# Reading a Nanobody Interface on ATP Synthase Epsilon

The starting design is a 117-residue nanobody that sets its three CDR loops and part of its framework against the strands and loops of its target, ATP synthase F1 subunit epsilon from an unclassified Veillonella. Every structure and binding effect here is inferred by computation, not observed.

Target sequence: MSEGKTMHLDVITPDKKAFSGEVKFVVVRTELGELGILPRHADLVAALEIAPLRIDLPDGTRQFMANFGGFMEIKNNVITIVTPNCELPDESTKTVPNALKHVRKNV

Starting binder: QVQLVESGGGLVQSGDSLRLSCTASGRSISDFLLGWYRQAPGKRRELVADIGTAGMTNYADSVKGRFTISRDNTKDTVYLQMNSLKPEDTAVYYCNAFTMDTVEDYWGKGTQVTVSS

Predicted complex (target, then binder):
């Protein structure tokens, strides 16, 4: 039973939902700084920076994604992130901070 | 590397207040998301409150209106003011510092809070 302990997160890119599911905590870097989000957070709209996105799942695991901007809406215990790109690290980048550095070198 | 040391725990009665402190050494806390977690016997560790790098606060439902998190970056210290304590607040309270720059976090060793009826 997820009563009062979870919220729903959608991370939407032009191609797909990069994440969709129940979560217990989210950390984002916004125009307002780094922000932690617990279930039943007050409604909010914020622009997102290019930074990691942290997702804590109900089973206790943490997931990180490289988020490349966009916007976040929190409404009625649902977090919706609309972003140009959000991706997991791969073998060549290994970590989310390295994935973000890859974008900067592509001028 | 960051070391976090909590203080201010103790034994109090229902309705009392306590103030927890957590002092960091090794790095400035200004770039960290700071939080207080707690773990009661036989339960999983849960986030109680956190405070963002720009000062935005976030609380678990069970403590809203009773607990206040704050930070003093000049002293490298995060605080948890706990008012109107209840027996169900009994737990070990842990300080946490997290940074998105390296996706690393640091934990204190915890401080015991016991609230008797």
């Amino acid at each position: 039973m997820s009563e009062g302990k979870t919220m729903h997160l959608d991370v939407i890119t032009p191609d797909k939902k990069a994440f969709s599911g129940e979560v217990k905590f989210v950390v984002v870097r916004t125009e307002l700084g780094e922000l932690g989000i617990l279930p039943r957070h007050a409604d909010l709209v914020a622009a997102l920076e290019i930074a990691p996105l942290r997702i804590d799942l109900p089973d206790g695991t943490r997931q990180f994604m490289a988020n490349f901007g966009g916007f976040m809406e929190i409404k009625n215990n649902v977090i919706t992130i609309v972003t140009p790109n959000c991706e997991l690290p791969d073998e060549s980048t290994k970590t989310v901070p390295n994935a973000l550095k890859h974008v900067r070198k592509n001028v | 590397q960051v070391q976090l040391v909590e203080s201010g725990g103790g034994l109090v009665q229902s309705g009392d207040s306590l103030r927890l402190s957590c002092t960091a050494s090794g790095r400035s806390i200004s770039d960290f998301l700071l939080g207080w977690y707690r773990q009661a016997p036989g339960k999983r560790r849960e986030l109680v409150a956190d405070i963002g790098t720009a000062g935005m606060t976030n609380y678990a439902d069970s403590v809203k209106g009773r607990f206040t998190i704050s930070r003093d970056n000049t002293k490298d210290t995060v605080y948890l003011q706990m008012n109107s304590l209840k027996p169900e607040d009994t737990a070990v309270y842990y300080c946490n510092a997290f940074t998105m720059d390296t996706v690393e976090d640091y934990w204190g060793k915890g401080t015991q809070v016991t609230v008797s009826s």

Numbering is sequential along each chain, not an antibody scheme, and substitutions are always in the binder. The binder's Leu33, Leu47 and Asp50 cover target Val27, Leu38 and Phe25. In CDR3, Phe98 and Met100 rest on target Arg54 and its neighbors. Salt bridges reach target Lys5, Arg29, Arg40 and Arg62.

## 1. Position 56

Problem: With leucine in place of Met56, in CDR2, would predicted binding get stronger?

Solution: Yes. Methionine lies against target Leu35, whereas leucine meets target Leu32. A branched, less flexible hydrocarbon plausibly suits this nonpolar patch. The variant becomes the working design.

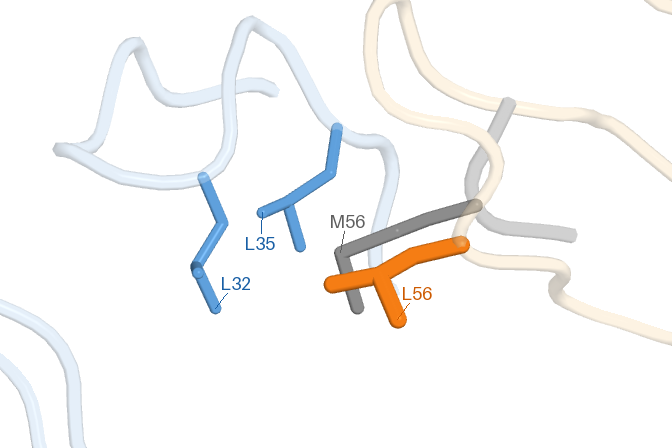
Leucine in place of Met56 near target Leu32 and Leu35, with the old side chain gray, the new orange and target residues blue. Only one of the repeated predictions is pictured each time, with dashes for its possible hydrogen bonds; the text follows the consensus of the predictions, so the two can differ.

## 2. Positions 33, 53, 58 and 105

Problem: Are arginine in place of Leu33, serine in place of Thr53, alanine in place of Asn58 and glutamate in place of Asp105 harmful or helpful?

Solution: Helpful, the prediction says. Arg33, in CDR1, keeps target Val27 and adds a salt bridge and backbone hydrogen bond with target Glu34. In CDR2, Ser53 and Ala58 give up hydrogen bonds to the target backbone. Glu105 preserves CDR3's bridge to target Arg62. All four carry forward, none with individual credit.

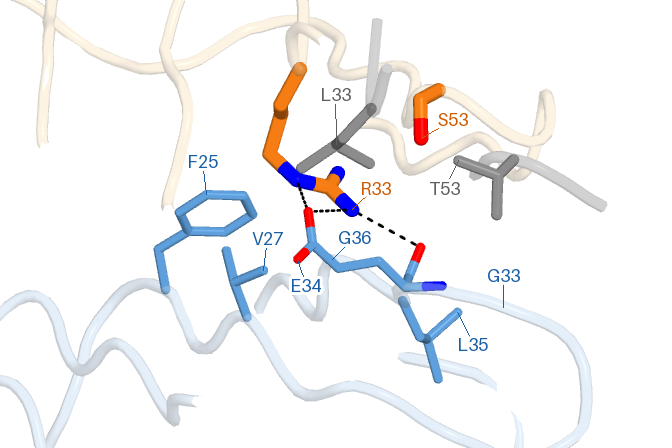
Arginine in place of Leu33 and serine in place of Thr53, near target Val27 and Glu34.

## 3. Positions 56 and 100

Problem: Where do histidine in place of Leu56 and phenylalanine in place of Met100 belong: stronger binder, weaker binder or no change?

Solution: Weaker binder, as modelled. His56 only grazes target Gly33 and Leu35, where leucine sits snugly. Phe100 trades target Leu53 for Val27, Glu34 and a backbone hydrogen bond to Arg104. The looser CDR2 contact may be responsible, but neither substitution is isolated. Both are dropped.

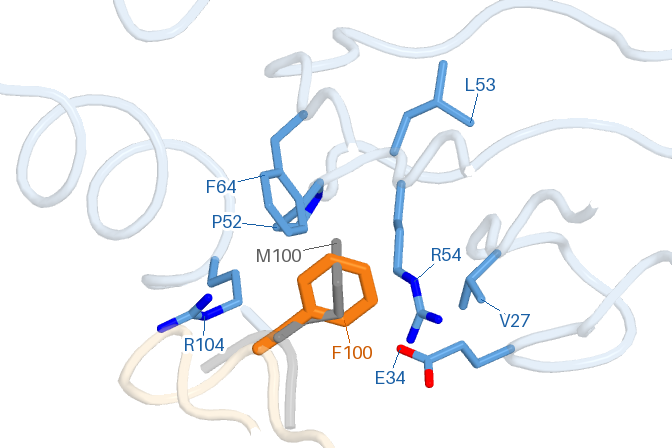
Phenylalanine in place of Met100, near target Val27, Pro52, Arg54 and Phe64.

## 4. Positions 33, 50, 100 and 101

Problem: What is the verdict on asparagine in place of Arg33, valine in place of Asp50, tryptophan in place of Met100 and leucine in place of Asp101?

Solution: Unfavorable: much weaker predicted binding. No reliable pose emerges, so explanations are tentative. Asparagine cannot keep the salt bridge to target Glu34, and tryptophan may crowd target Pro52 and Arg54. The working design stands.

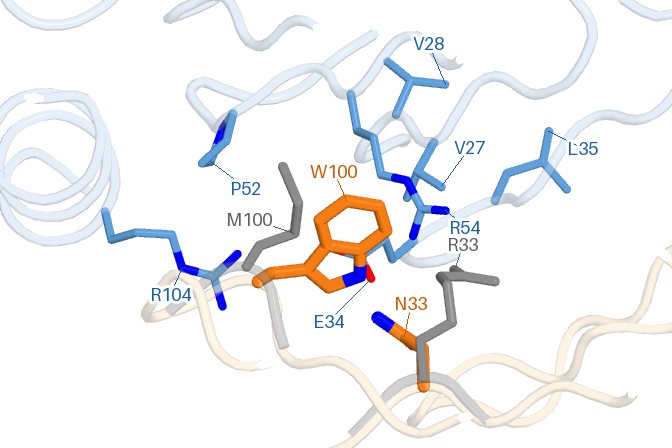
Tryptophan in place of Met100 and asparagine in place of Arg33, overlaid on the earlier pose near target Glu34 and Arg54.

## 5. Position 56

Problem: Does arginine in place of Leu56 sacrifice binding strength?

Solution: Yes, predicted strength is sacrificed. Arginine retains target Leu35 and hydrogen-bonds to the backbone of target Leu32, but loses Gly33. Burying a charge here may cost more than the bond repays. Leucine stays.

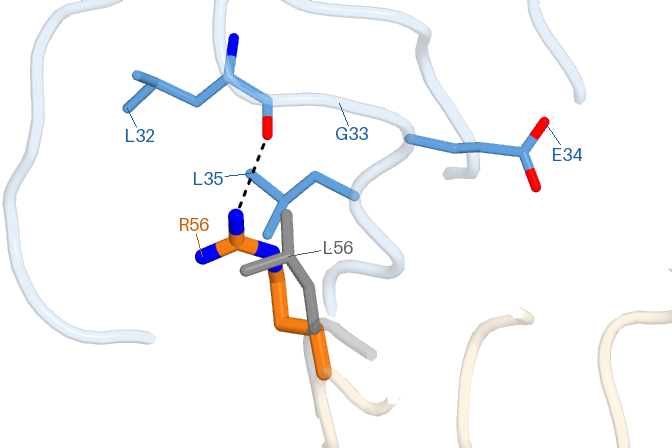
Arginine in place of Leu56, near target Leu32, Gly33 and Leu35.

## 6. Position 99

Problem: If CDR3 carried aspartate in place of Thr99, would binding get stronger?

Solution: Yes, it is predicted to. Neither residue touches the target consistently, so direct contacts cannot explain this. The loop may settle differently: Phe98 gains target Arg62, and Met100 exchanges target Leu53 for Glu34. Asp99 joins the working design.

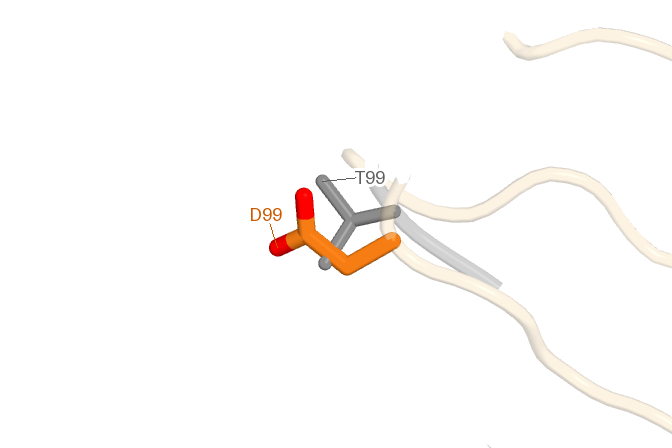
Aspartate in place of Thr99, with no target residue close enough to draw.

## 7. Positions 33 and 54

Problem: Do leucine in place of Arg33 and glutamate in place of Ala54 harm or help the complex?

Solution: They help, by the computed result. Leu33 surrenders the bridge to target Glu34 but covers target Phe25, Val27 and Glu34. Where alanine has no lasting contact, Glu54 in CDR2 pairs with target Arg29, rests on Gly33 and hydrogen-bonds to the Glu34 backbone. Binder Asp50 also gains a backbone bond to target Gly36. Both substitutions carry forward, sharing the credit.

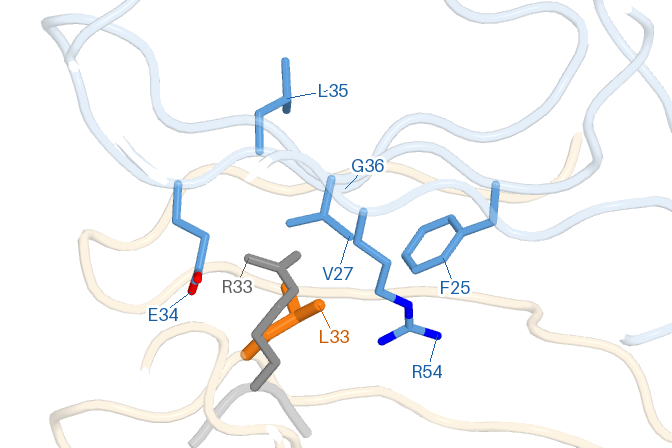
Leucine in place of Arg33, near target Phe25, Val27 and Glu34.

## 8. Positions 32, 54, 57 and 59

Problem: Take valine in place of Phe32, aspartate in place of Glu54, isoleucine in place of Thr57 and arginine in place of Tyr59. Stronger, weaker or unchanged?

Solution: Far weaker in prediction, with no dependable placement. Of the original four, only Glu54 does more than brush the target. Aspartate may be too short to reproduce its contacts, though the others could matter too. None is kept.

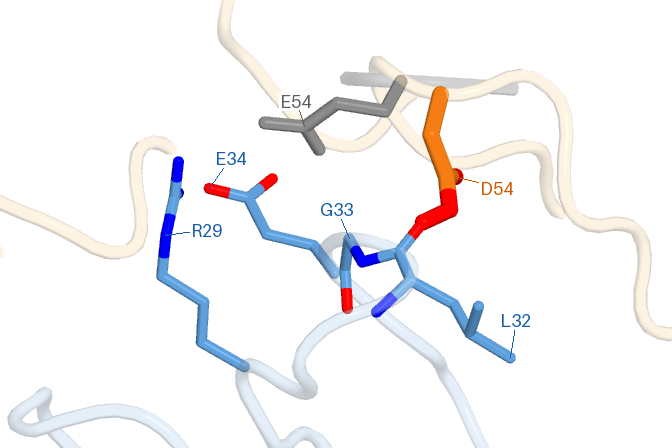
Aspartate in place of Glu54, near target Arg29, Gly33 and Glu34.

## 9. Position 33

Problem: What is the binding verdict on lysine in place of Leu33?

Solution: Unfavorable, by a large predicted margin. The pose shifts, lysine loses target Phe25 and Val27 while keeping Glu34, and binder Asp50 releases target Gly36. Arginine holds Val27 in an earlier background, so lost nonpolar coverage seems a better explanation than charge alone. Leucine remains.

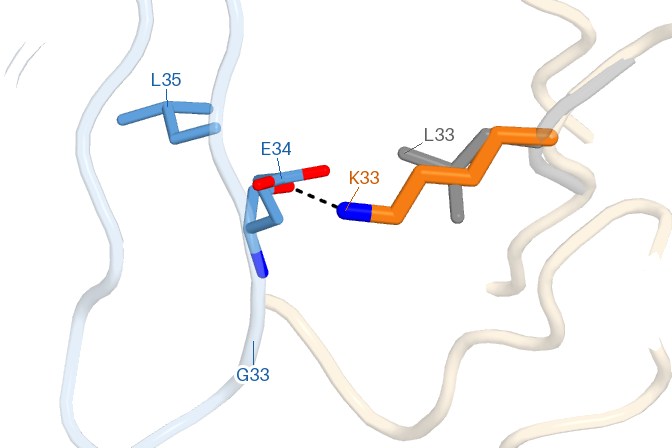
Lysine in place of Leu33 near target Gly33, Glu34 and Leu35, with the old binder overlaid on the new pose.

## 10. Positions 50, 59, 98 and 102

Problem: Do valine in place of Asp50, isoleucine in place of Tyr59, tryptophan in place of Phe98 and glutamine in place of Thr102 cost binding strength?

Solution: Yes, the expected cost is large. The binder docks differently. Val50 leaves target Phe25 and Gly36 for Ile50 and Phe68, while Trp98 leaves target Arg54 and Phe64 for Arg29, Ala51 and Pro52. Ile59 and Gln102 find no stable partner. The variant is set aside.

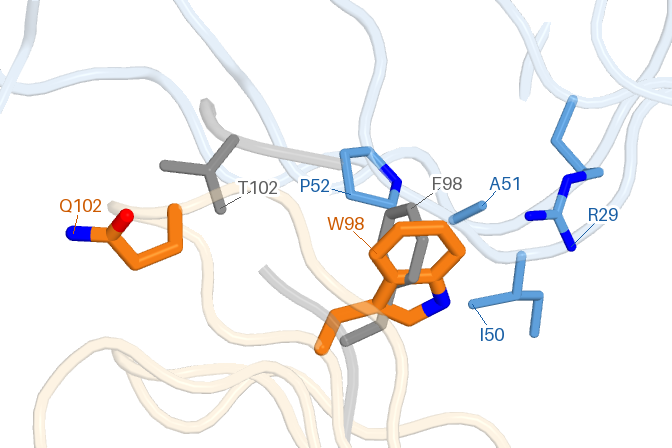
Tryptophan in place of Phe98 and glutamine in place of Thr102 near target Arg29 and Pro52, with the old binder overlaid on the new pose.

## 11. Position 59

Problem: With histidine in place of Tyr59, would binding get stronger?

Solution: No, predicted binding stays about the same. Either ring merely skims target Leu38, so this CDR2 position probably contributes little. Tyrosine stays.

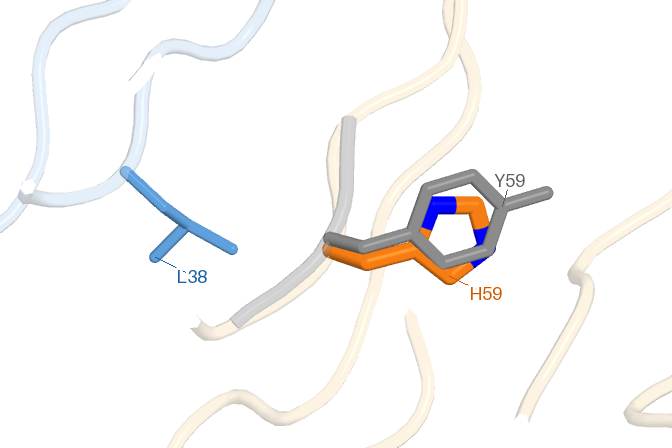
Histidine in place of Tyr59, near target Leu38.

## 12. Positions 32, 54, 100 and 105

Problem: Are leucine in place of Phe32, tryptophan in place of Glu54, proline in place of Met100 and isoleucine in place of Glu105 harmful or helpful?

Solution: Very harmful, as computed, and the pose is uncertain. The acids pairing with target Arg29 and Arg62 both disappear, and proline may distort CDR3. The working design is unchanged.

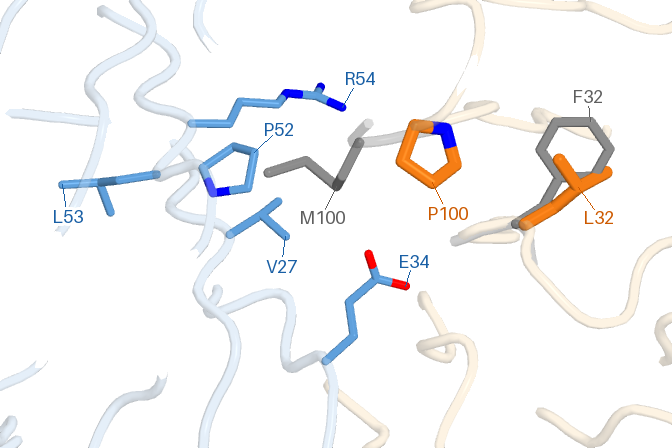
Proline in place of Met100 and leucine in place of Phe32, overlaid on the earlier pose near target Val27, Glu34 and Pro52.

## 13. Position 98

Problem: Sort leucine in place of Phe98: stronger binder, weaker binder or no change?

Solution: A much weaker predicted binder, lacking a trustworthy pose. Phenylalanine lies against target Arg54 and Phe64, and a flat aromatic face can complement both a guanidinium group and another ring. Hydrophobicity alone apparently falls short. Phe98 stays.

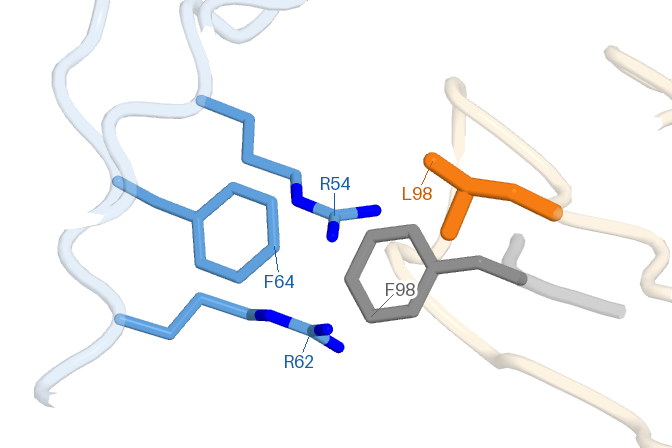
Leucine in place of Phe98, near target Arg54, Arg62 and Phe64.

## 14. Positions 54 and 56

Problem: What is the verdict on histidine in place of Glu54 and valine in place of Leu56?

Solution: Unfavorable: a large modelled loss. His54 touches target Leu32 and Gly33 but forfeits the Arg29 bridge and Glu34 backbone bond. Shorter Val56 keeps only target Leu35. Binder Asp101 picks up target Arg29, apparently without compensating. Neither substitution is kept.

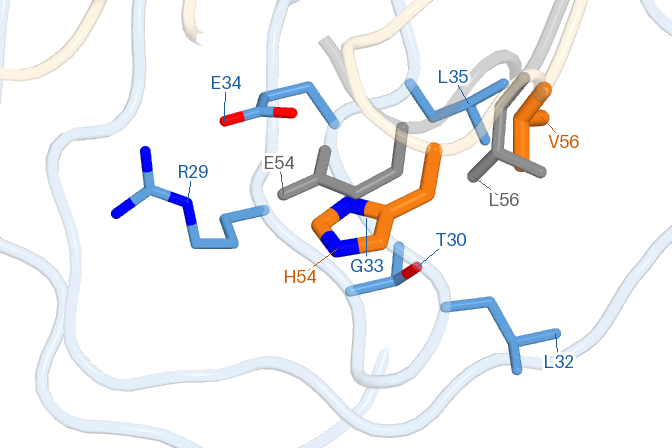
Histidine in place of Glu54 and valine in place of Leu56, near target Arg29, Leu32 and Leu35.

## 15. Positions 33, 50, 53 and 100

Problem: Do phenylalanine in place of Leu33, tyrosine in place of Asp50, aspartate in place of Ser53 and isoleucine in place of Met100 sacrifice strength?

Solution: Yes, heavily in prediction, and no convincing pose forms. Two added rings may crowd target Phe25, and Asp53 may repel target Glu34, where serine makes a backbone bond. The causes cannot be separated, and all four are discarded.

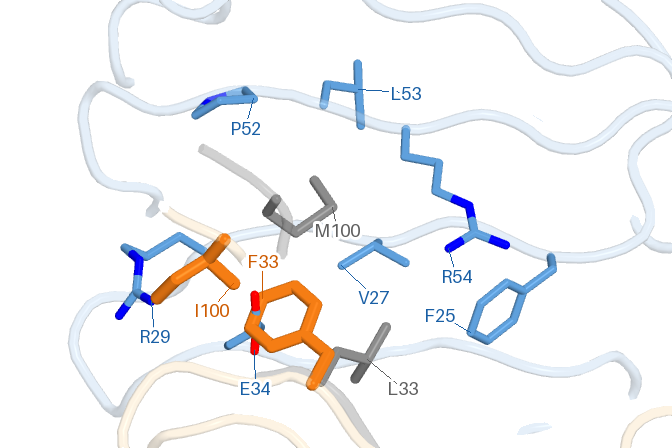
Phenylalanine in place of Leu33 and isoleucine in place of Met100, overlaid on the earlier pose near target Phe25, Val27 and Pro52.

## 16. Position 33

Problem: If the binder carried tyrosine in place of Leu33, would binding get stronger?

Solution: No, it is predicted to weaken sharply. Tyrosine keeps target Val27 and Glu34 but loses Phe25, and binder Asp50 loses both target Phe25 and Gly36. The larger ring probably wedges these surfaces apart. Leucine is retained.

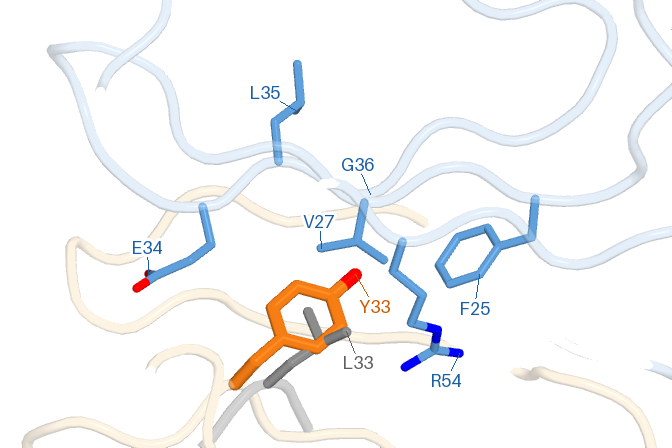
Tyrosine in place of Leu33, near target Phe25, Val27 and Gly36.

## What the target wants

The best design is variant 7, with a confidently modelled interface and predicted binding far stronger than at the start. It carries Ser53, Glu54, Leu56, Ala58, Asp99 and Glu105, with Leu33 restored.

Final binder: QVQLVESGGGLVQSGDSLRLSCTASGRSISDFLLGWYRQAPGKRRELVADIGSEGLTAYADSVKGRFTISRDNTKDTVYLQMNSLKPEDTAVYYCNAFDMDTVEEYWGKGTQVTVSS

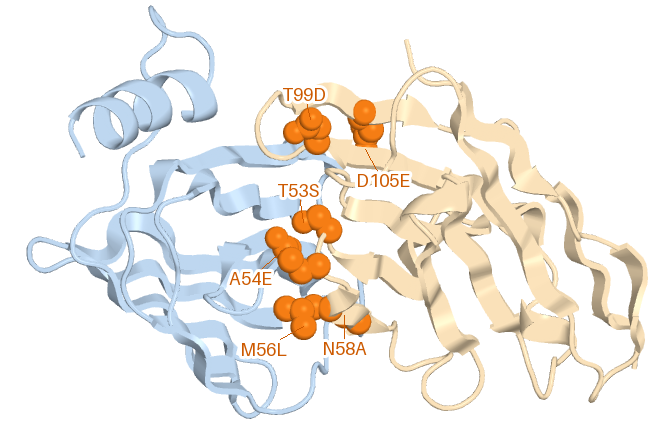
The final complex, target pale blue and binder pale orange, with side chains that differ from the start as orange spheres.

The predictions favor leucine at binder position 33, over target Phe25 and Val27, and at 56, against target Leu32, Gly33 and Leu35. They favor phenylalanine at 98, against target Arg54 and Phe64, and aspartate at 99, apparently indirectly. Met100 adds flexible packing on target Val27, Pro52 and Arg54, though it is never changed alone.

Around this core, the favored design pairs acids with target arginines: Glu54 with Arg29, Asp61 with Arg40 and Glu105 with Arg62. Binder Asp50, Ser53 and Lys64 hydrogen-bond to the target backbone. These preferences rest on grouped substitutions or modelled contacts, so they are less certain.

The predictions argue against lysine or tyrosine at 33, arginine at 56 and leucine at 98, and more tentatively against replacing Asp50 or Glu54.